Nanobody substitutions against a DUF86 domain-containing protein

The target is a DUF86 domain-containing protein from Candidatus Pacearchaeota.

Target sequence: MYDIERIGKIVSDIERYLKEIEGYNINFTKDLEDSKNYHASSMIVFAIFNRIIDLGGEIISAERLGAPNAYQDIMPLLAKAGLMNKSEAEDLNKLVIKRNILAHFYEDIDEKELFSILKELVLVKKFVEKIKKRISKNREI

Starting nanobody, numbered sequentially along the chain: QVQLQESGGGLVQPGGSLRLSCAASGSYSMLGLMGWYRQPPGKQREWVATIIVNGSIHYADSVKGRFAISRDNAKNTVYLQMNDLKPEDTAVYYCNAETLASDSWGQGTQVTVSS

The predicted pose of the binder on its target:
């Protein structure tokens, strides 16, 4: 059974964070040389990654898809359940893994790597859209 | 707001090839994706291919190995090379661009595959 209130909150947070990042107008690596842009983006990206882990966990629990042993098990479990294909899951899993780097090696991540992460955030938007569609379909049935 | 203009559709025989183009103009984000969808006669719009700003490419199973999506960043243009075309590929093809917070659609270009 889906926890609609919690999922709704998580989705709302992710969508708000994506809008905030877009509003920073970061289009080139050099825009991250401004320390306010760097720190704000880094913090929002970390928040986004935590929220997609939470969202994936809610779906796995509600649909009884298994018991992930680590964060990097979440996206493969969702792919096995047909939420996305293997390639999409691999791309998202790379982002989940980078959450750990941001948590432990935050000071070592340079502007190029942070910008590389920003260029992948549209995958989070697509993930949220797939989750919303799956919940809507399953509740209709 | 991104504005999209498709071109390259037409009538082609089975087994033939077409190359669709989608030129993006206006304000655009480097943090997005572009893709192709199609609407066959009497059917719902279906996803065909996506190219992400990071270079990743994804295809629907029905077109894998026959279609190739590519991007020319200098021209802000995305292409769909369609080879070995079949009658079931007949559809209006739409270009799509998505940013983190919004999306835009082109007007569509007709592709007809028939003898």
């Amino acid at each position: 059974m889906y926890d609609i209130e919690r999922i709704g909150k998580i989705v709302s947070d992710i969508e708000r964070y994506l809008k905030e990042i877009e509003g920073y107008n970061i289009n080139f690596t050099k825009d991250l040389e401004d320390s306010k842009n760097y720190h704000a983006s880094s913090m929002i990206v970390f928040a986004i990654f935590n929220r997609i882990i939470d969202l994936g966990g809610e779906i796995i629990s509600a649909e009884r898809l298994g018991a992930p042993n680590a964060y990097q098990d979440i996206m493969p479990l969702l792919a096995k359940a047909g939420l996305m294909n293997k390639s999409e899951a691999e791309d998202l899993n790379k982002l989940v893994i980078k959450r750990n780097i941001l948590a432990h090696f935050y000071e070592d991540i340079d502007e190029k790597e942070l910008f590389s992460i920003l260029k992948e955030l549209v995958l989070v938007k697509k993930f949220v859209e797939k989750i919303k569609k799956r919940i809507s379909k399953n509740r209709e049935i | 707001q991104v504005q999209l203009q498709e071109s390259g559709g037409g009538l082609v025989q089975p087994g033939g090839s077409l190359r669709l183009s989608c030129a993006a103009s206006g304000s655009y984000s480097m943090l997005g994706l572009m893709g192709w969808y199609r609407q066959p006669p009497g059917k719902q719009r279906e996803w065909v291919a996506t190219i992400i700003v990071n270079g990743s490419i994804h295809y629907a199973d029905s077109v894998k190995g026959r279609f190739a999506i590519s991007r020319d960043n200098a021209k802000n243009t995305v292409y769909l090379q369609m080879n070995d075309l079949k009658p079931e590929d007949t559809a209006v093809y739409y270009c799509n661009a998505e940013t983190l917070a919004s999306d835009s659609w082109g007007q569509g270009t007709q592709v007809t595959v028939s003898s």

All structures and binding effects here are predicted rather than measured, and they could be mistaken.

1. Relative to the starting design, the first parent, would L31N+N54R be expected to raise or lower binding? Lower it, most likely. In the parent, CDR1 residue Leu31 packs against the target's Leu118 and Lys119, and CDR2 residue Asn54 hydrogen-bonds to its Glu120. The mutant has no reliable pose, so its contacts are unknown. Polar asparagine may suit the greasy spot at Leu118 poorly, or arginine may be too long for position 54, despite having a charge that complements Glu120.

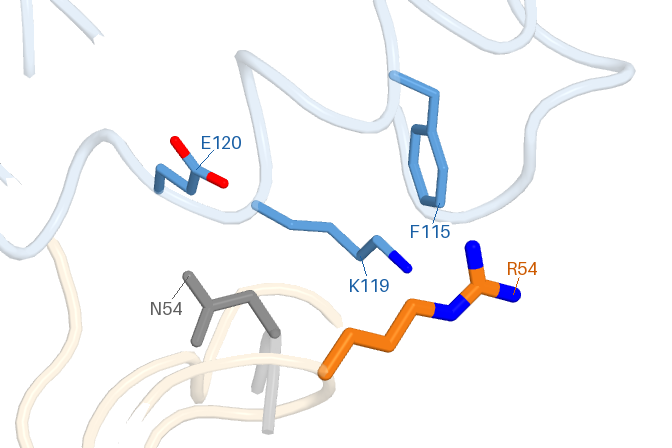
N54R, laid onto the parent's pose, near target Phe115, Lys119 and Glu120; close-ups show the old side chain in gray, the new one in orange and target residues in blue. These views use one predicted model apiece and draw its polar contacts as dashes; only those that persist from model to model count as bonds in the text.

2. What is the effect of N54H+E98K on affinity for the target? Predicted affinity decreases. The parent's Glu98, in CDR3, forms salt bridges with target Lys125 and Lys126. A lysine there would plausibly turn that attraction into repulsion, while histidine puts a ring where the smaller Asn54 bonds to target Glu120. The model cannot place this mutant with confidence, and either change could be responsible.

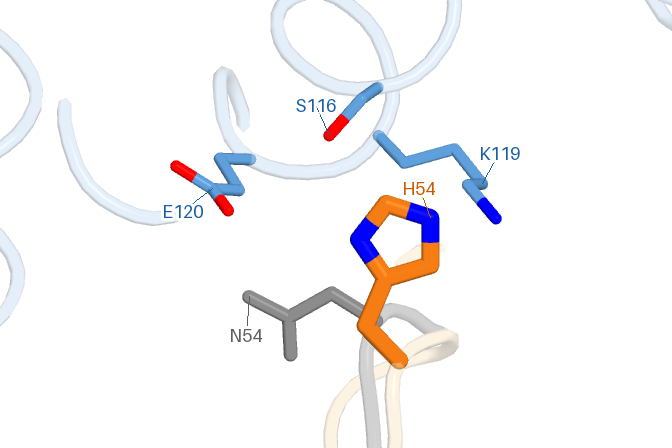
N54H, laid onto the parent's pose, with target Ser116, Lys119 and Glu120.

3. True or false: V53S+A101T strengthens binding. True, predicted binding improves. The binder's Val53 only packs against target Lys119, whereas Ser53 hydrogen-bonds to that residue's backbone. In CDR3, Ala101 touches target Lys19 and bonds to Glu22 through its backbone; Thr101 keeps the Lys19 contact and both packs against and hydrogen-bonds to Glu22. Small hydroxyl side chains seem to suit these polar spots, though their shares of the gain cannot be separated. This mutant becomes the parent.

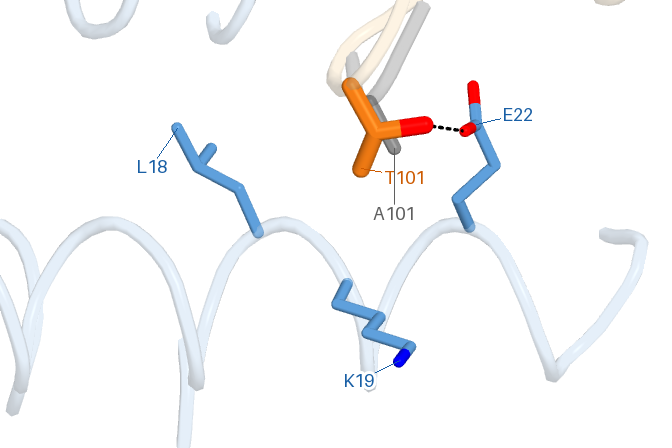
A101T beside target Leu18, Lys19 and Glu22.

4. Would L31T+S102D be expected to bind more or less tightly than the parent? Less tightly, most likely. Threonine is shorter and more polar than the binder's Leu31, which lies against target Leu118 and Lys119. The binder's Ser102 bonds to target Lys125 through its backbone, so aspartate need not remove that bond, but it adds negative charge to an already acidic loop. With no dependable pose for the mutant, the cause remains open.

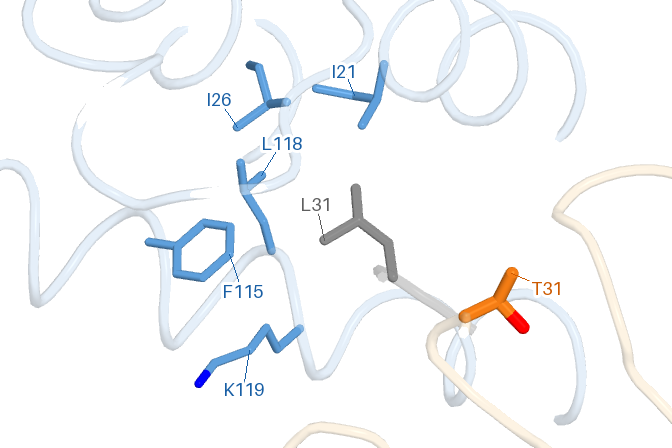
L31T, laid onto the parent's pose, near target Phe115, Leu118 and Lys119.

5. How does L31I+S53D affect affinity? It has no discernible effect on predicted affinity. The binder's Asp53 trades serine's bond to the backbone of target Lys119 for packing and a salt bridge with that lysine. Ile31 gives up leucine's contacts, but neighboring Met30 now reaches Lys119; binder Ser29 and His58 also gain packing on target Glu22 and Ser87, respectively. Gains and losses may cancel, and the parent stays.

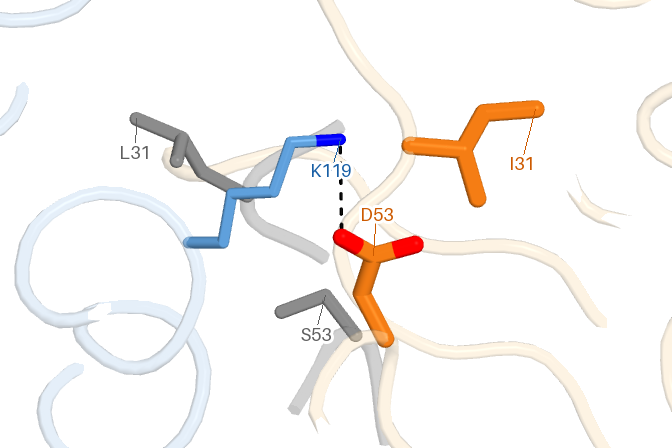
L31I+S53D and target Lys119, with the parent laid onto the mutant's pose.

6. True or false: N54Y+D103Y tightens binding. False; binding is predicted to weaken. The parent's Asp103 forms a salt bridge with target Lys125, although it also lies near the like-charged Glu129. Tyrosine removes both the attraction and the repulsion. At binder position 54, a large ring replaces the amide that bonds to target Glu120. No trustworthy pose emerges, so crowding and the lost charge pair are both only possible explanations.

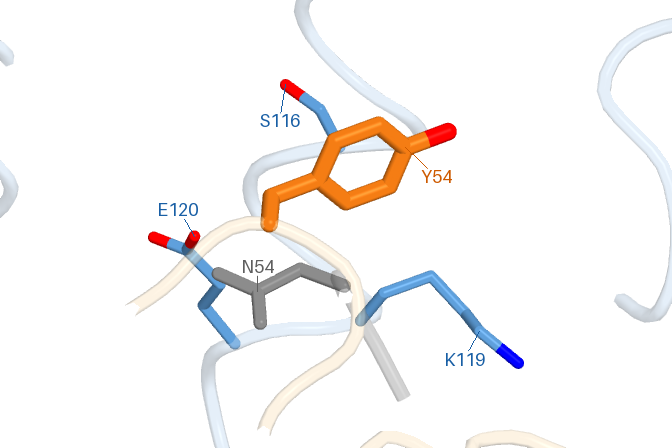
N54Y with target Ser116, Lys119 and Glu120.

7. Should L33F+N54S raise or lower binding relative to the parent? Lower it, most likely, and by a large margin. The binder's Leu33 packs against Val122 and Lys126 on a target helix, where a rigid aromatic ring may not fit. Serine is shorter than Asn54 but could still donate a hydrogen bond to target Glu120. That makes the ring the likelier problem, though the mutant's placement is too uncertain to show it.

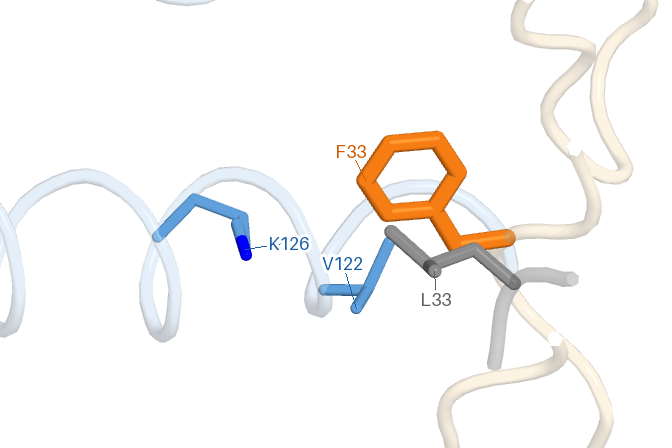
L33F next to target Val122 and Lys126.

8. Evaluate the effect of T99A+S102N on affinity. Predicted affinity falls sharply. The parent's Thr99 hydrogen-bonds to target Glu22, and the backbones of Thr99 and Ser102 both bond to target Lys125. Alanine lacks threonine's hydroxyl and branching, and asparagine is bulkier than serine. Together they may change the shape of CDR3, but no convincing pose is available to check this.

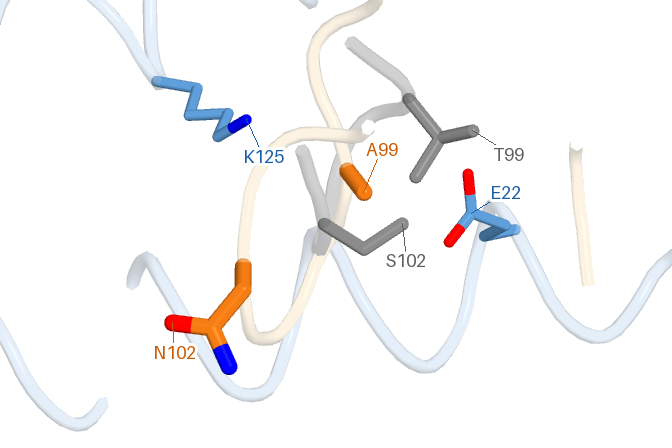
T99A+S102N, laid onto the parent's pose, with target Glu22 and Lys125.

9. True or false: L31I+L33M strengthens binding. True, modelled binding improves. The binder's Met33 keeps leucine's packing on target Val122 and Lys126, and its flexible, unbranched chain may fit them more easily. Ile31 again makes no lasting contact, while binder Met30 moves from target Asn27 onto Phe115 and Lys119, and Ser53 packs on Lys119. L31I brought no predicted gain alongside S53D, which hints at a role for methionine without isolating it. Both substitutions are carried forward.

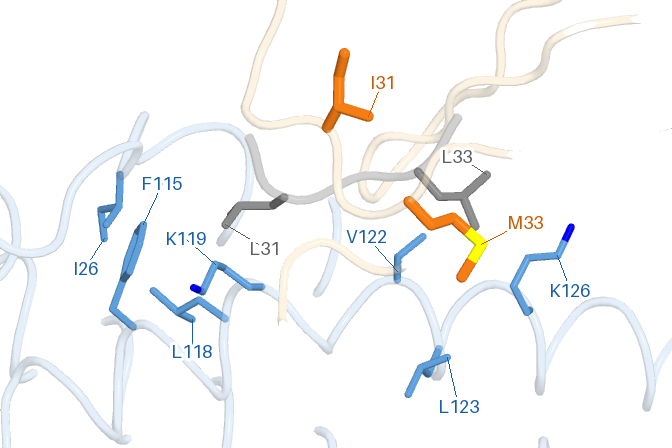
L31I+L33M among target Phe115, Leu118, Lys119, Val122 and Lys126.

10. Relative to this parent, would M33W+H58Y be expected to raise or lower binding? Lower it greatly, most likely. Tryptophan, like phenylalanine before it, may be too bulky where the binder's Met33 meets target Val122 and Lys126. In CDR2, His58 hydrogen-bonds to target Ser87 and Asp91, and the longer tyrosine could overshoot them. The mutant finds no well-defined pose, so neither idea is confirmed.

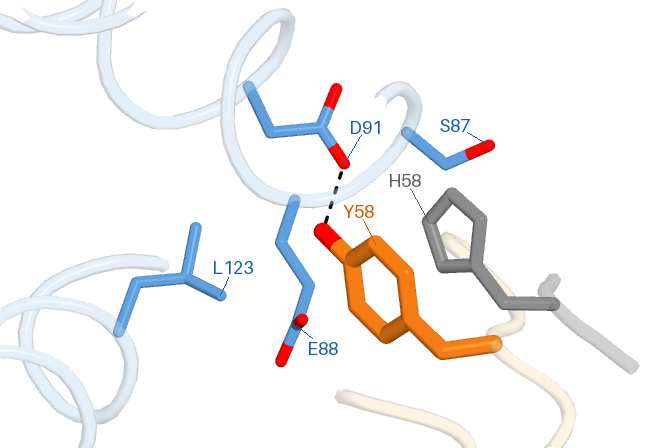
H58Y near target Ser87, Glu88 and Asp91.

11. What does E98L+T101A do to affinity? Predicted affinity increases. The binder's Leu98 gives up the salt bridges to target Lys125 and Lys126, but it packs on Val122 and no longer sets a negative charge near Glu129. Ala101, the starting residue restored, only grazes target Glu22. Elsewhere in the binder, Ser29 bonds to the backbone of target Asn27 and packs on Phe28, and Met30 regains Asn27. Met33 leaves Val122, and Thr99 loses its hydrogen bonds. Nonpolar packing and the new CDR1 contacts may outweigh the polar losses. The pair is kept as the new parent.

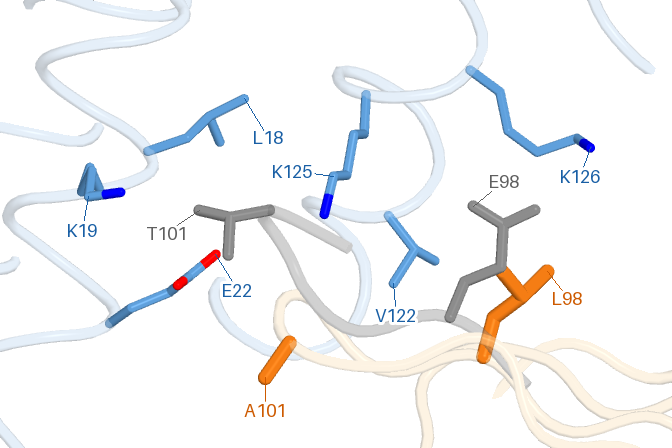
E98L+T101A with target Lys19, Glu22, Val122, Lys125 and Lys126.

12. True or false: S53Y+T99L improves binding. False; computed binding gets much weaker. The binder's Tyr53 packs on target Lys119, as serine does. Leu99 packs on target Glu22 and bonds to Lys125 through its backbone, whereas Thr99 just brushes Val122. Binder Met33 regains Val122, Ser29 shifts its packing from target Phe28 to Asn27, Met30 moves from Asn27 to Ile26, and Ile52 loses target Asp91. The larger side chains may displace the loops, but these contacts do not explain so large a drop.

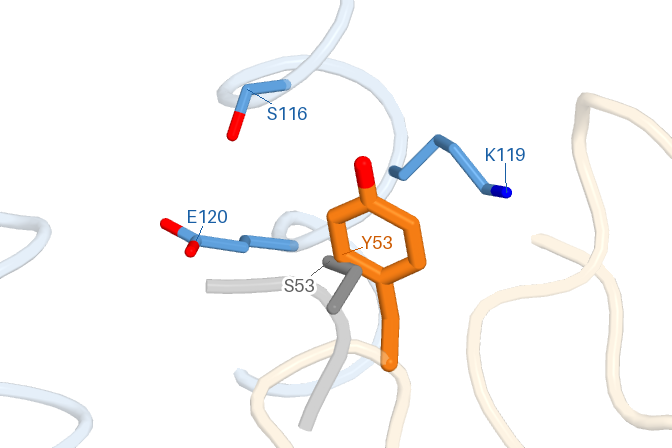
S53Y beside target Ser116, Lys119 and Glu120.

13. Would Y28T be expected to raise or lower binding? Raise it, most likely. Neither tyrosine nor threonine at this CDR1 position stays in contact with the target. However, binder Met33 regains target Val122, and Leu98 adds packing on Lys126. The predicted gain belongs to this lone substitution and appears indirect, perhaps because a smaller side chain lets the loops settle against the helix. Thr28 is carried forward.

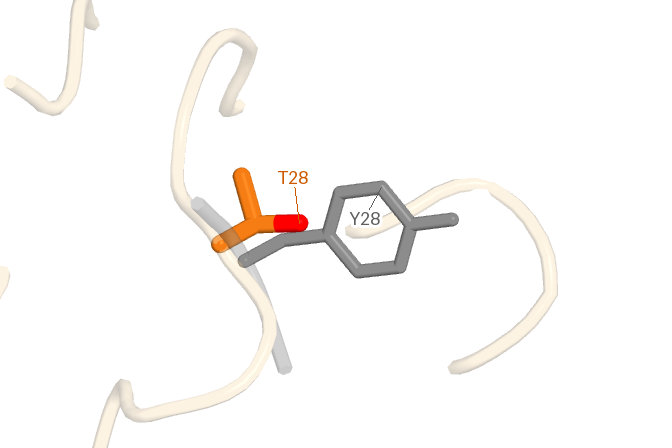
Y28T, with no target residue close enough to be drawn.

14. Evaluate the effect of S29G+G32K on affinity. Predicted affinity drops steeply. The parent's Ser29 bonds to the backbone of target Asn27 and packs on Phe28; glycine removes its side chain and may loosen CDR1. The binder's Gly32 lightly touches target Lys119 and Val122, so lysine would bring bulk and like charge to a spot that may have little room. The mutant cannot be positioned reliably, leaving both explanations tentative.

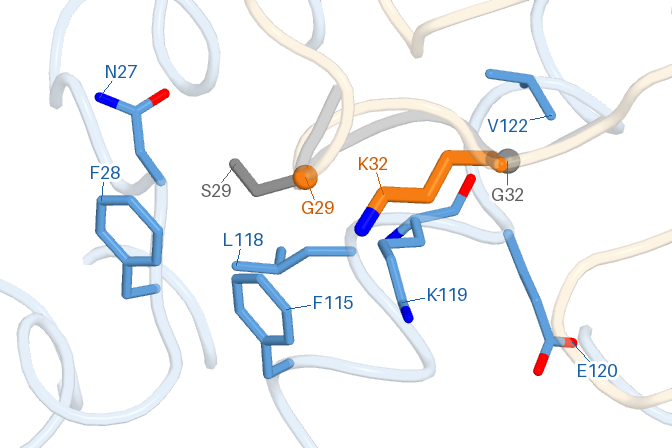
S29G+G32K, laid onto the parent's pose, near target Asn27, Phe28, Lys119 and Val122.

15. True or false: N54S+H58N strengthens binding. False; predicted binding is essentially unchanged. The binder's Asn58 keeps histidine's hydrogen bonds to target Ser87 and Asp91 but loses the ring's packing. Ser54 hydrogen-bonds to target Glu120, which Asn54 only packs against in this parent. Binder Ser53 moves from target Lys119 to bond with Glu120, Ile52 gains Leu123, and Met33 loses Val122. These exchanges seem to balance, and the parent stays. Serine's acceptability here adds to the suspicion that L33F caused the predicted loss in mutant 7, although the parents differ.

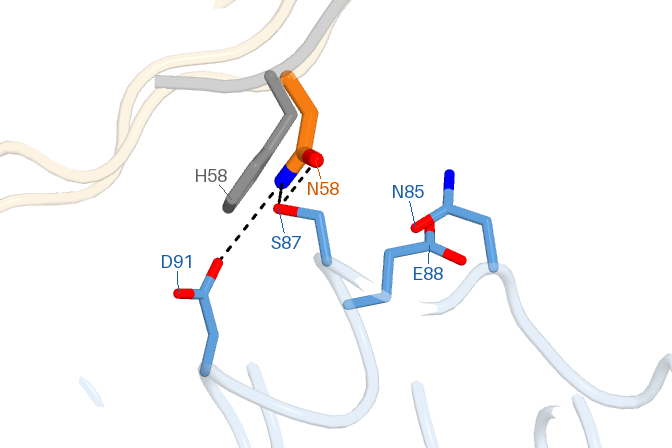
H58N with target Asn85, Ser87, Glu88 and Asp91.

The best design overall is mutant 13, which carries Y28T+L31I+L33M+V53S+E98L. It has a confidently modelled interface and is predicted to bind far better than the starting nanobody.

Final sequence: QVQLQESGGGLVQPGGSLRLSCAASGSTSMIGMMGWYRQPPGKQREWVATIISNGSIHYADSVKGRFAISRDNAKNTVYLQMNDLKPEDTAVYYCNALTLASDSWGQGTQVTVSS

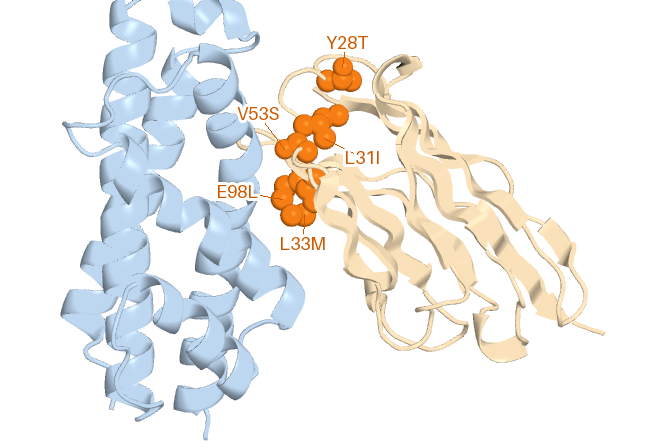
The final complex, with the target in pale blue, the binder in pale orange and side chains that differ from the start as orange spheres.

The predictions favor a binder that lays aliphatic or flexible nonpolar side chains along the target helix from Phe115 to Lys126. Binder Met30 covers Phe115, Leu118 and Lys119, while Met33 and Leu98 share Val122 and Lys126. Binder Leu100, never varied, packs on target Ile21, Glu22, Leu121 and Val122 and bonds to Lys125 through its backbone.

Around this core, the models favor compact polar residues. Binder Ser29 meets target Asn27 and Phe28, Ser53 sits by Lys119, and asparagine or serine at 54 faces Glu120. Binder Ser56 bonds to target Asp91 beside the packing of Ile52, and histidine or asparagine at 58 bonds to Ser87 and Asp91. Away from the contacts, threonine is preferred to tyrosine at binder position 28.

The predictions argue against aromatic rings at binder positions 33, 53 and 58, large side chains at 54, polar ones at 31 and lysine at 32 or 98. They also discourage replacing Ser29, Thr99, Ser102 or Asp103. Each of these warnings comes from paired substitutions, so it applies more firmly to the combinations tried than to any one residue.